The target is restriction endonuclease subunit S from Faecalibacterium, possibly a single domain of it.

Target sequence: MLWLSGIPFLKVADLNELIDTGKYSCSTFIPLERYEQLLHKELTPTENDILITSRGTLGKCYIVQSDDEFYFQDGMISWLSNFSPKVSSIYISYLFAQPYIQKQIESLQAGSTVAYLSIAMLKKINVILPPKKLQDDFATFVERVDQQKQTVQQSLEKLELMKKALMQEYFG

Starting design, a 79-residue minibinder: QRDFFVEEFLDLYAPVFDEYLEAVEELYADGDDEEVEEELEELKALFEEAAAEFAEDNDWRWVNLGSSSDGDNRVSFPV

Backbone model:
Amino acid sequence: MLWLSGIPFLKVADLNELIDTGKYSCSTFIPLERYEQLLHKELTPTENDILITSRGTLGKCYIVQSDDEFYFQDGMISWLSNFSPKVSSIYISYLFAQPYIQKQIESLQAGSTVAYLSIAMLKKINVILPPKKLQDDFATFVERVDQQKQTVQQSLEKLELMKKALMQEYFG
Amino acid sequence: QRDFFVEEFLDLYAPVFDEYLEAVEELYADGDDEEVEEELEELKALFEEAAAEFAEDNDWRWVNLGSSSDGDNRVSFPV
């Protein structure tokens, strides 16, 4: 049952918006009680799971955050879960941009006029798996860069707000 | 081959580093920033530490992305 408020119920377009902006934009929801039932059945995404769009921008990834609470039931969203302790989800998510992975995706779609990345195709992708420590070193590098980018973005936003306030005061 | 594995892994770092440089160029345009220089040195140190380990590691291998699926759209990655 879908509600006008509650736990977000995402479609692929909502996932794409979440990836692009970090914000939920969905208009459909499920009750918390229903979400908790699904969670107990292990039918909801949990931290470090990867959600992948199956159509449009192929291989676009979202890594589920610890504070995320949402559900989805959309055939265009692929769900990678239950990662081995030998695998970093951050490392895997970055592989989808690499040429050797993109070549495999393109090959699996040979002869198709519609871009589509199915579960069956995902399972055929071969990746290079280094020792976990090297994956974690890369993830630490990524996390450090992301923290600094957030600081820069916040500084730029503060400057824009200050500029708008000054213009309004002087010319307003 | 091992050289291919190391090169592909190292290629992950370049675009991440470039994203940082692009973000700071907008802020940094008005002058030097010692915090940016310190952060660049720390990012360089993280990369150099990882790179030093590449020569000693022989556990690199090819694996398939997923090994099973639950329901319509779920894949487990057990390795």

Every structure and binding outcome here comes from computed predictions, not measurements.

## Trial 1: positions 9, 53, 62 and 64

The binder takes arginine in place of Phe9, aspartate in place of Glu53, and methionine in place of both Trp62 and Asn64. On the target, Phe9 packs against Tyr91, Pro130 and Leu134, Glu53 pairs with Lys133, Trp62 covers Tyr100 and Asn126 through Ile128, and Asn64 hydrogen-bonds to Asn126.

This sequence is predicted to bind far more loosely, and no reliable complex emerges. Losing two aromatic rings and putting a charge among hydrophobic residues are plausible causes, though their effects cannot be separated.

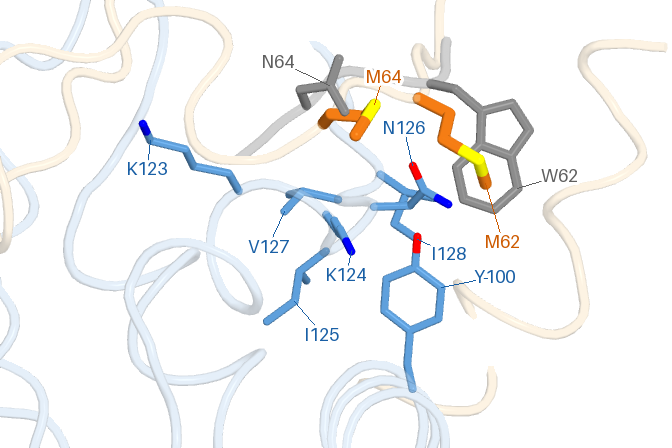
Methionine in place of Trp62 and Asn64 near target Tyr100 and Asn126, with old side chains gray, new ones orange and target residues blue. Here and below, any dashes link polar atoms that lie close in one sampled model; the discussion ignores those that don't recur across predictions.

## Trial 2: position 75

Isoleucine goes in place of Val75, in the binder's second strand. The valine makes backbone hydrogen bonds with target Trp79 and Ser81 and rests against Ile119 and Lys123.

The predicted effect on affinity is beneficial, and this variant becomes the current lead. Isoleucine keeps the same partners, while binder Asn64 and Gly66 gain hydrogen bonds to the backbone of target Lys123. The extra carbon probably fills the space better while preserving the branching that suits a strand.

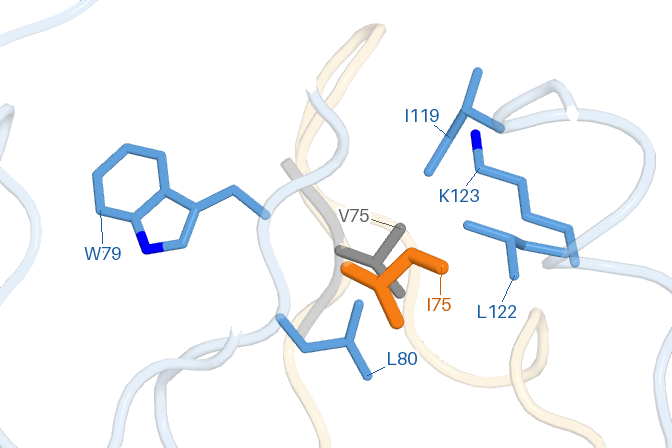
Isoleucine in place of Val75, with target Trp79, Ile119 and Lys123.

## Trial 3: positions 8, 12, 23 and 42

The replacements are glutamine in place of Glu8, tryptophan in place of Leu12, valine in place of Ala23 and aspartate in place of Glu42. Glu8 lies against target Tyr100 and Ile128, Leu12 against Tyr91 and Phe138, and Ala23 grazes Lys149 and Val152. Glu42 forms a salt bridge with target Arg144.

The variant seems, by prediction, to bind much less strongly than the current lead. Its placement is uncertain. Crowding by tryptophan is one possible cause among several.

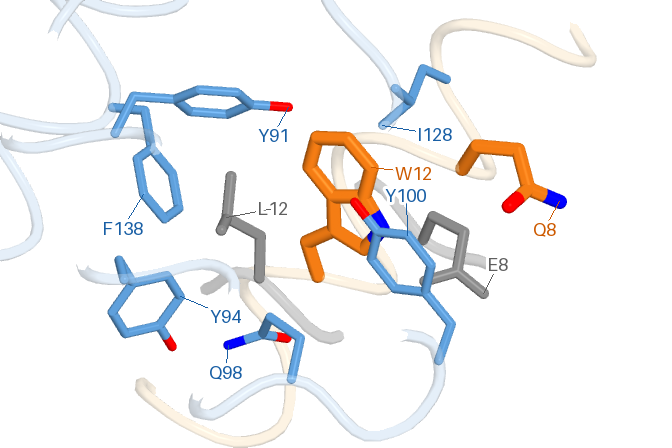
Tryptophan in place of Leu12 and glutamine in place of Glu8, near target Tyr91, Tyr100 and Phe138.

## Trial 4: position 16

Leucine goes in place of Val16, a residue of the binder's first helix surrounded by target Tyr94, Phe138, Phe141, Val142 and Val145.

This replacement greatly weakens predicted binding, leaving no dependable model of the complex. Both residues are hydrophobic, so shape is the likely problem: leucine reaches further and may not fit a pocket that valine already fills.

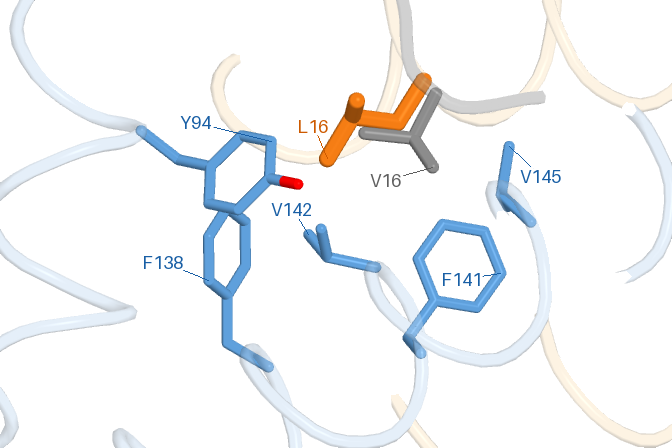
Leucine in place of Val16, among target Tyr94, Phe138, Phe141 and Val145.

## Trial 5: position 19

This trial puts isoleucine in place of Glu19, which forms a salt bridge with target Lys149 but also lies near the like-charged Asp146.

With isoleucine present, the target is predicted to be engaged less well than by the current lead. The new side chain only brushes target Val145 and Lys149. The salt bridge apparently outweighs the nearby repulsion, and little packing makes up for its loss.

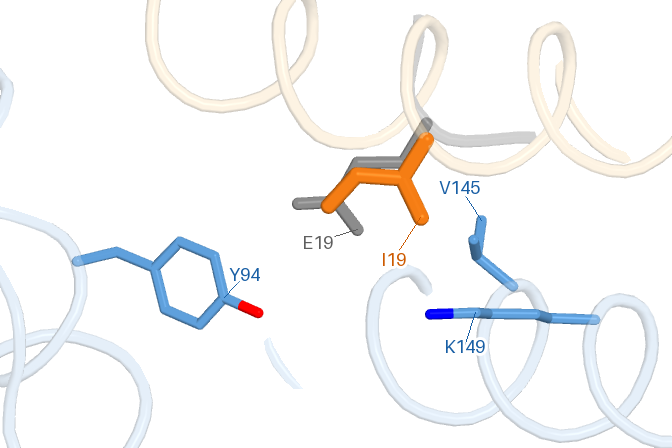
Isoleucine in place of Glu19, beside target Val145 and Lys149.

## Trial 6: position 60

Arginine goes in place of Trp60, in the loop before the binder's first strand. The tryptophan packs against target Ile128, Pro130 and Leu134.

This variant of the current lead is a weaker binder in the prediction. Arginine makes only glancing contact with target Leu129 and Pro130. A flexible, charged chain is probably a poor substitute for a broad ring on this nonpolar surface.

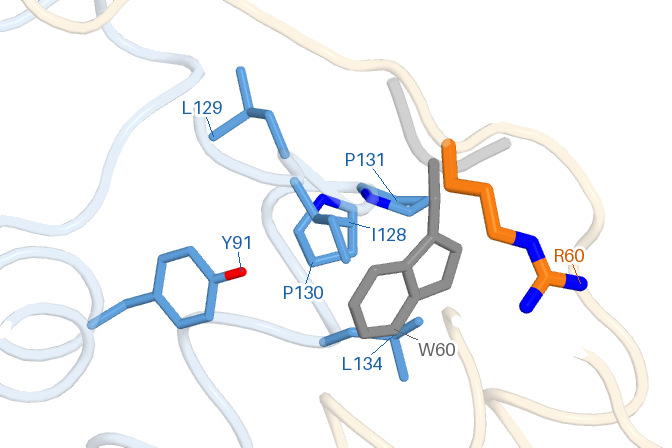
Arginine in place of Trp60, near target Ile128, Pro130 and Leu134.

## Trial 7: position 43

The binder's second helix takes phenylalanine in place of Leu43, which contacts target Phe141, Arg144, Val145 and Gln148.

The sequence containing phenylalanine is expected to bind far more loosely. The ring still meets target Phe141 and Val145, but exchanges Arg144 and Gln148 for Met162, and distant binder residues Phe4 and Asp57 lose contacts. Its bulk may disturb how the helices sit together.

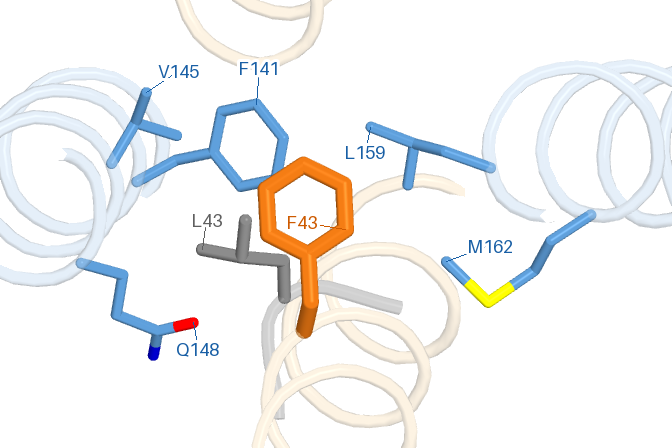
Phenylalanine in place of Leu43, with the old binder overlaid on the new pose near target Phe141, Val145 and Met162.

## Trial 8: positions 8, 11, 46 and 66

The binder receives arginine in place of Glu8, glycine in place of Asp11, methionine in place of Leu46 and arginine in place of Gly66. On the target, Glu8 touches Tyr100 and Ile128, Asp11 touches Pro99, Leu46 touches Phe141 and Arg144, and Gly66 bonds to the backbone of Lys123.

The computed effect on affinity is detrimental. Arg8 and Met46 retain the old partners, but Gly11 hardly reaches the target and Arg66 loses the backbone bond. That loss could contribute, as could glycine's tendency to loosen a helix.

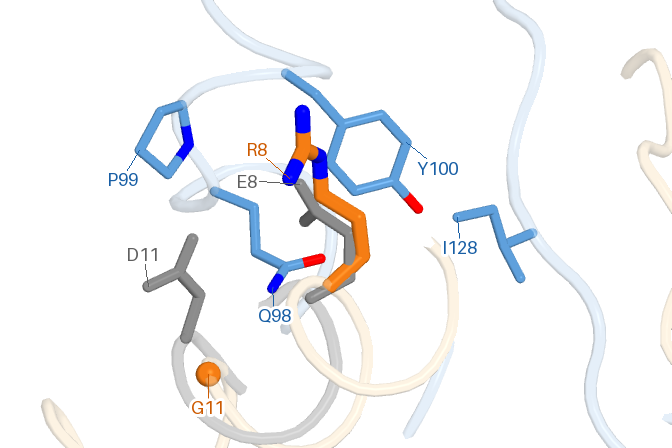
Arginine in place of Glu8 and glycine in place of Asp11, near target Gln98, Pro99 and Tyr100.

## Trial 9: positions 12, 46, 58 and 73

The replacements are methionine in place of Leu12, glutamate in place of Leu46, aspartate in place of Asn58 and serine in place of Asn73. Leu12 packs against target Tyr91 and Phe138, and Leu46 against Phe141 and Arg144. Asn58 has no lasting contact, while Asn73 touches target Gly75 and pairs with the backbone of Trp79.

It seems from the prediction that this variant binds more strongly, and all four replacements enter the current lead. Met12 extends its packing to target Tyr94, Leu95 and Gln98. Ser73 keeps the backbone pairing and adds a hydrogen bond to target Asp74, while Glu46 and Asp58 make no persistent contact. Methionine's flexibility and serine's hydroxyl may both help, but neither is tested alone.

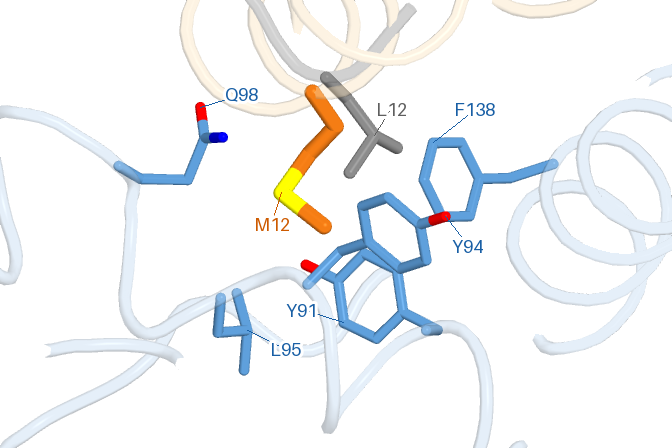
Methionine in place of Leu12, among target Tyr91, Tyr94, Leu95 and Phe138.

## Trial 10: positions 12, 26, 71 and 72

Tyrosine goes in place of Met12, methionine in place of Glu26, and serine in place of both Gly71 and Asp72. Met12 occupies the pocket around target Tyr91 and Phe138, Glu26 touches Val152, Gly71 hydrogen-bonds through its backbone to Lys123, and Asp72 skims Ile119.

Together these replacements sharply weaken predicted binding, and the binder has no convincing placement. A rigid ring at position 12 is a suspect, although the loop changes may also matter.

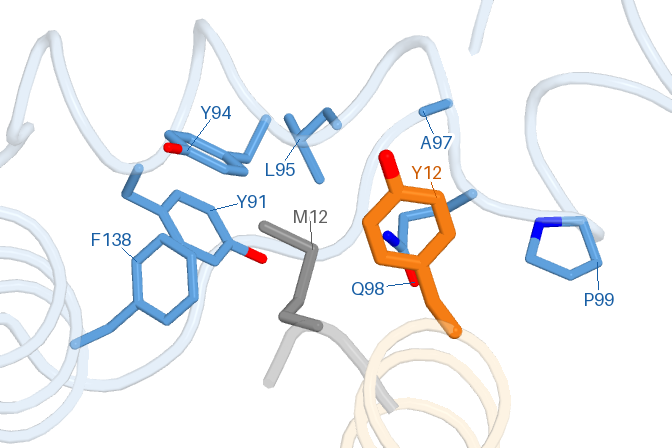
Tyrosine in place of Met12, overlaid on the earlier pose beside target Tyr91, Leu95 and Phe138.

## Trial 11: positions 17, 23, 61 and 73

The binder takes tyrosine in place of Phe17, phenylalanine in place of Ala23, tyrosine in place of Arg61 and alanine in place of Ser73. Their old partners on the target are, respectively, Phe141, Lys149, Leu129, and Asp74 with Trp79.

With these in place, modelled engagement of the target is much poorer. Tyr17 scarcely meets target Phe141, Tyr61 keeps its backbone bond but stops packing against Leu129, and Ala73 cannot hydrogen-bond to Asp74. Phe23 gains contact with target Val152, apparently too little to offset the losses.

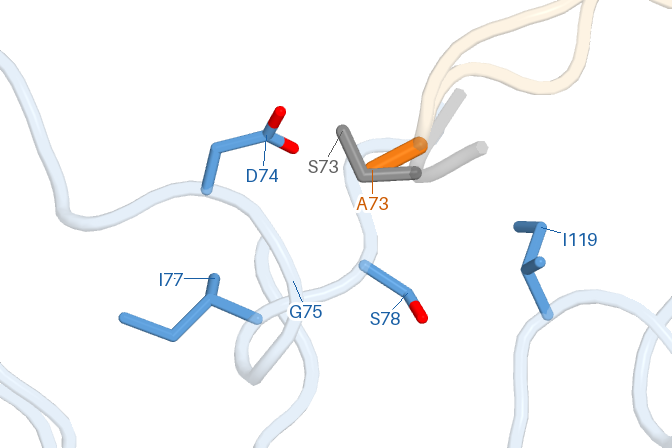
Alanine in place of Ser73, near target Asp74 and Gly75.

## Trial 12: position 12

The sole replacement is tryptophan in place of Met12, which packs against target Tyr91, Tyr94, Leu95, Gln98 and Phe138.

The variant is predicted to be a far weaker binder than the current lead, with no trustworthy bound structure. Tryptophan alone is enough for this result. The pocket probably admits leucine or methionine but lacks room for a large ring, which would also fit trials 3 and 10.

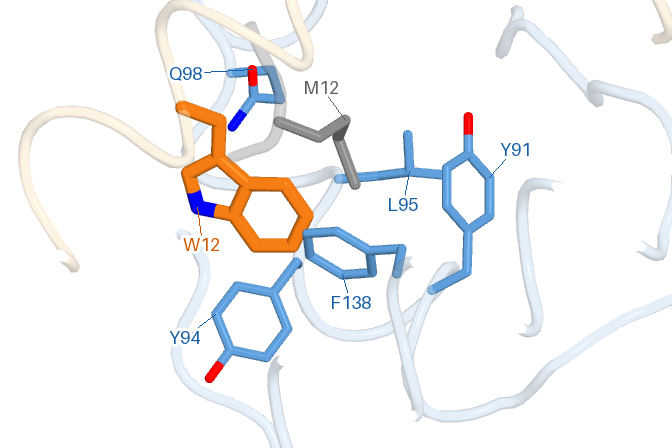
Tryptophan in place of Met12, overlaid on the earlier pose among target Tyr91, Tyr94 and Phe138.

## Trial 13: position 3

Glutamate goes in place of Asp3, which sits at the start of the first helix with no regular target contact.

The resulting sequence is predicted to bind about as tightly, and the current lead stays. Glutamate likewise stays clear of the target and preserves the charge, probably leaving little to change.

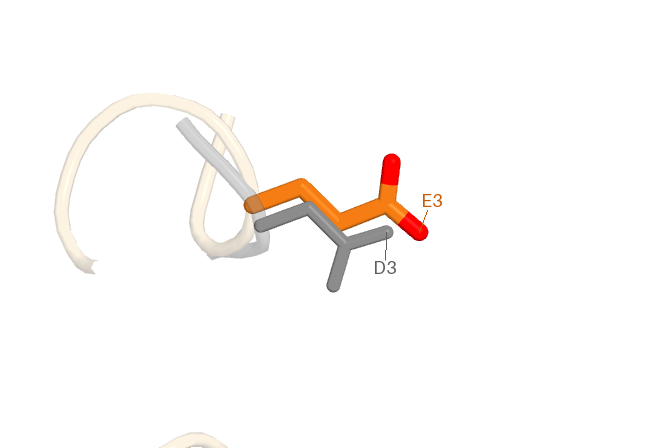
Glutamate in place of Asp3, with no target residue close enough to draw.

## Trial 14: position 20

This trial puts phenylalanine in place of Tyr20, which rests against target Val145.

The expected effect on affinity is unfavorable. Phenylalanine keeps that contact and also meets target Gln148, so the contacts do not explain the decline. The hydroxyl may matter, but its role is unclear.

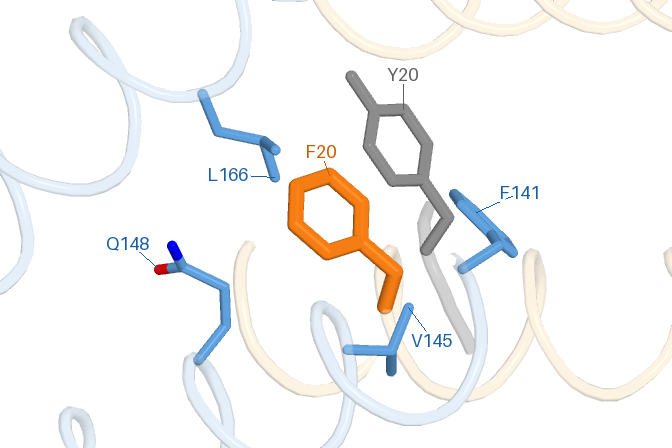
Phenylalanine in place of Tyr20, near target Val145 and Gln148.

## Trial 15: positions 11, 54, 60 and 72

The replacements are tyrosine in place of Asp11, leucine in place of Phe54, serine in place of Trp60 and leucine in place of Asp72. The aspartates lightly touch target Gln98 and Ile119, respectively. Phe54 and Trp60 together cover target Ile128, Pro130, Pro131, Lys133 and Leu134.

This variant appears to bind far less strongly in the model, and the binder shifts position. Leu54 retains only target Leu134, and Ser60 only Pro130. Tyr11 finds target Pro99 and Leu72 finds Val87 and Leu129, but these gains probably cannot replace the aromatic cover.

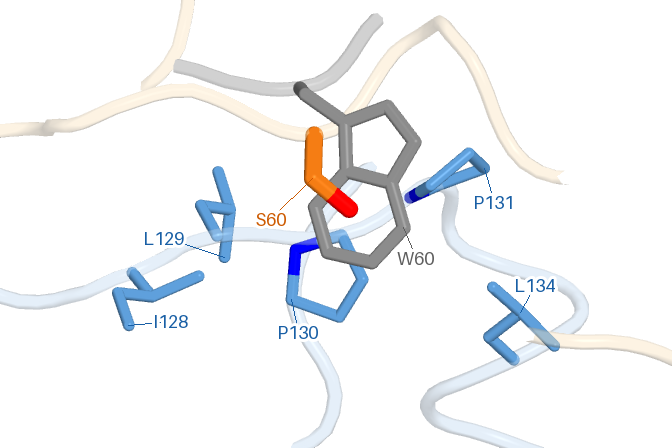
Serine in place of Trp60, near target Ile128, Pro130 and Leu134.

## Trial 16: position 64

Glutamate goes in place of Asn64, a first-strand residue that hydrogen-bonds to target Asn126.

The replacement leaves predicted binding essentially as it is and is not kept. Glu64 lies against target Lys124 and bonds to Asn126 through a backbone contact, suggesting that asparagine's side chain is dispensable here.

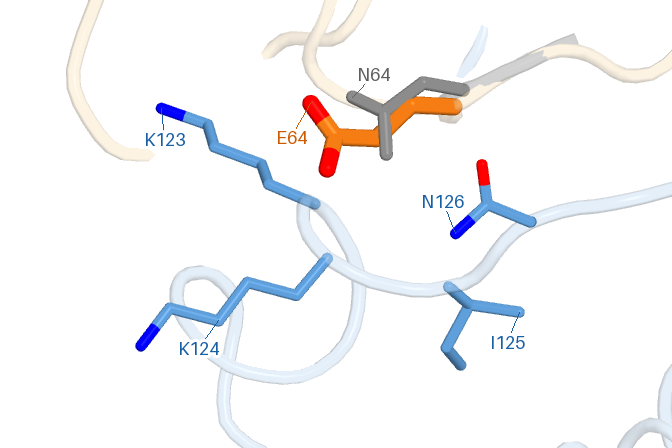
Glutamate in place of Asn64, beside target Lys124 and Asn126.

## Trial 17: positions 9, 19, 64 and 75

The binder takes isoleucine in place of Phe9, lysine in place of Glu19, proline in place of Asn64 and alanine in place of Ile75. On the target, Phe9 touches Tyr91, Pro130, Leu134 and Phe138, Glu19 pairs with Lys149, Asn64 bonds to Asn126, and Ile75 touches Leu80, Ile119, Leu122 and Lys123.

With this set, the target is predicted to be engaged far less well. Ile9 loses target Leu134 and Phe138, and Ala75 loses Leu80 and Leu122. Lys19 forfeits the salt bridge, and Pro64, lacking an amide hydrogen, no longer bonds to target Asn126. Any of these could contribute.

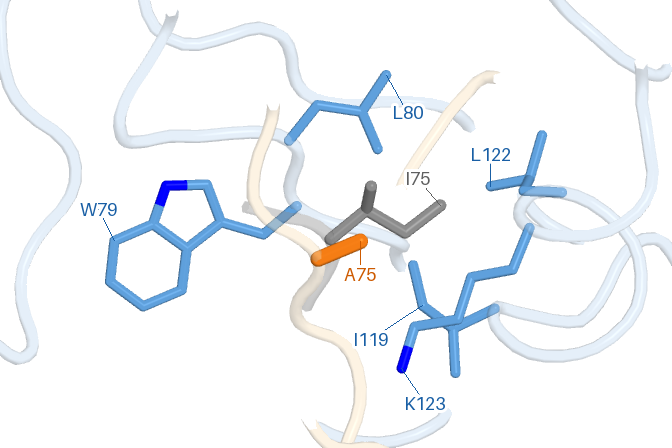
Alanine in place of Ile75, near target Leu80, Ile119 and Leu122.

## Trial 18: position 76

Aspartate goes in place of Ser76, which makes faint contact with target Ser81 and Asn82.

The variant is computed to be about as effective a binder as the current lead, which is retained. Aspartate hydrogen-bonds to target Ser81 and packs against Asn82, perhaps gaining no more than it gives up in contacts with water.

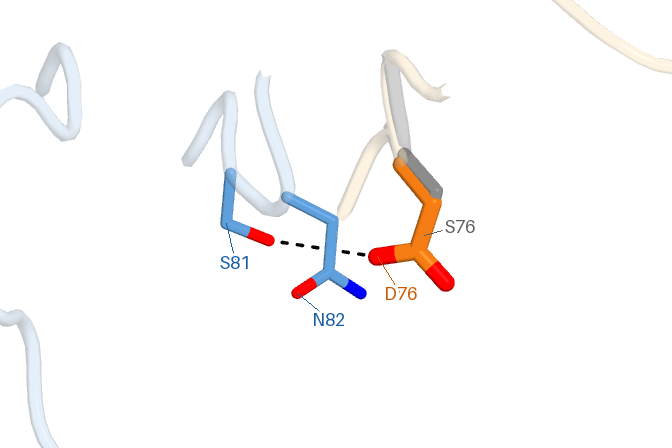
Aspartate in place of Ser76, beside target Ser81 and Asn82.

## The final design

The best design comes from trial 9 and carries Met12, Glu46, Asp58, Ser73 and Ile75. It is predicted to bind far better than the starting design, with a confidently modelled interface.

Final sequence: QRDFFVEEFLDMYAPVFDEYLEAVEELYADGDDEEVEEELEELKAEFEEAAAEFAEDDDWRWVNLGSSSDGDSRISFPV

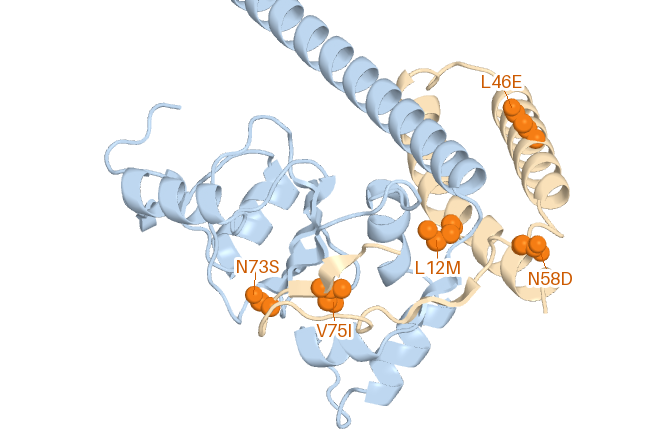
The whole final complex, with the target pale blue, the binder pale orange and side chains that differ from the start as orange spheres.

## What this target wants

The predictions favor closely fitted hydrophobic side chains against the target's helices. Binder position 12 suits flexible methionine, position 16 small valine, and position 43 leucine. Tryptophan at 12, leucine at 16 and phenylalanine at 43 are each strongly disfavored. Nearby, the models prefer Glu19 opposite target Lys149, and tyrosine over phenylalanine at 20.

They also favor aromatic cover around target Ile128, Pro130 and Leu134. The evidence is clearest for binder Trp60, since Phe9, Phe54 and Trp62 are replaced only in combinations.

Finally, the favored binder pairs its strands with the target backbone at Ile125 to Leu129 and Trp79 to Ser84, with isoleucine at binder position 75 and possibly help from Ser73. Positions 3, 64 and 76 tolerate the acidic replacements tried. The changes to avoid are those that overfill a snug pocket, strip a ring from a nonpolar patch or break the salt bridge to target Lys149.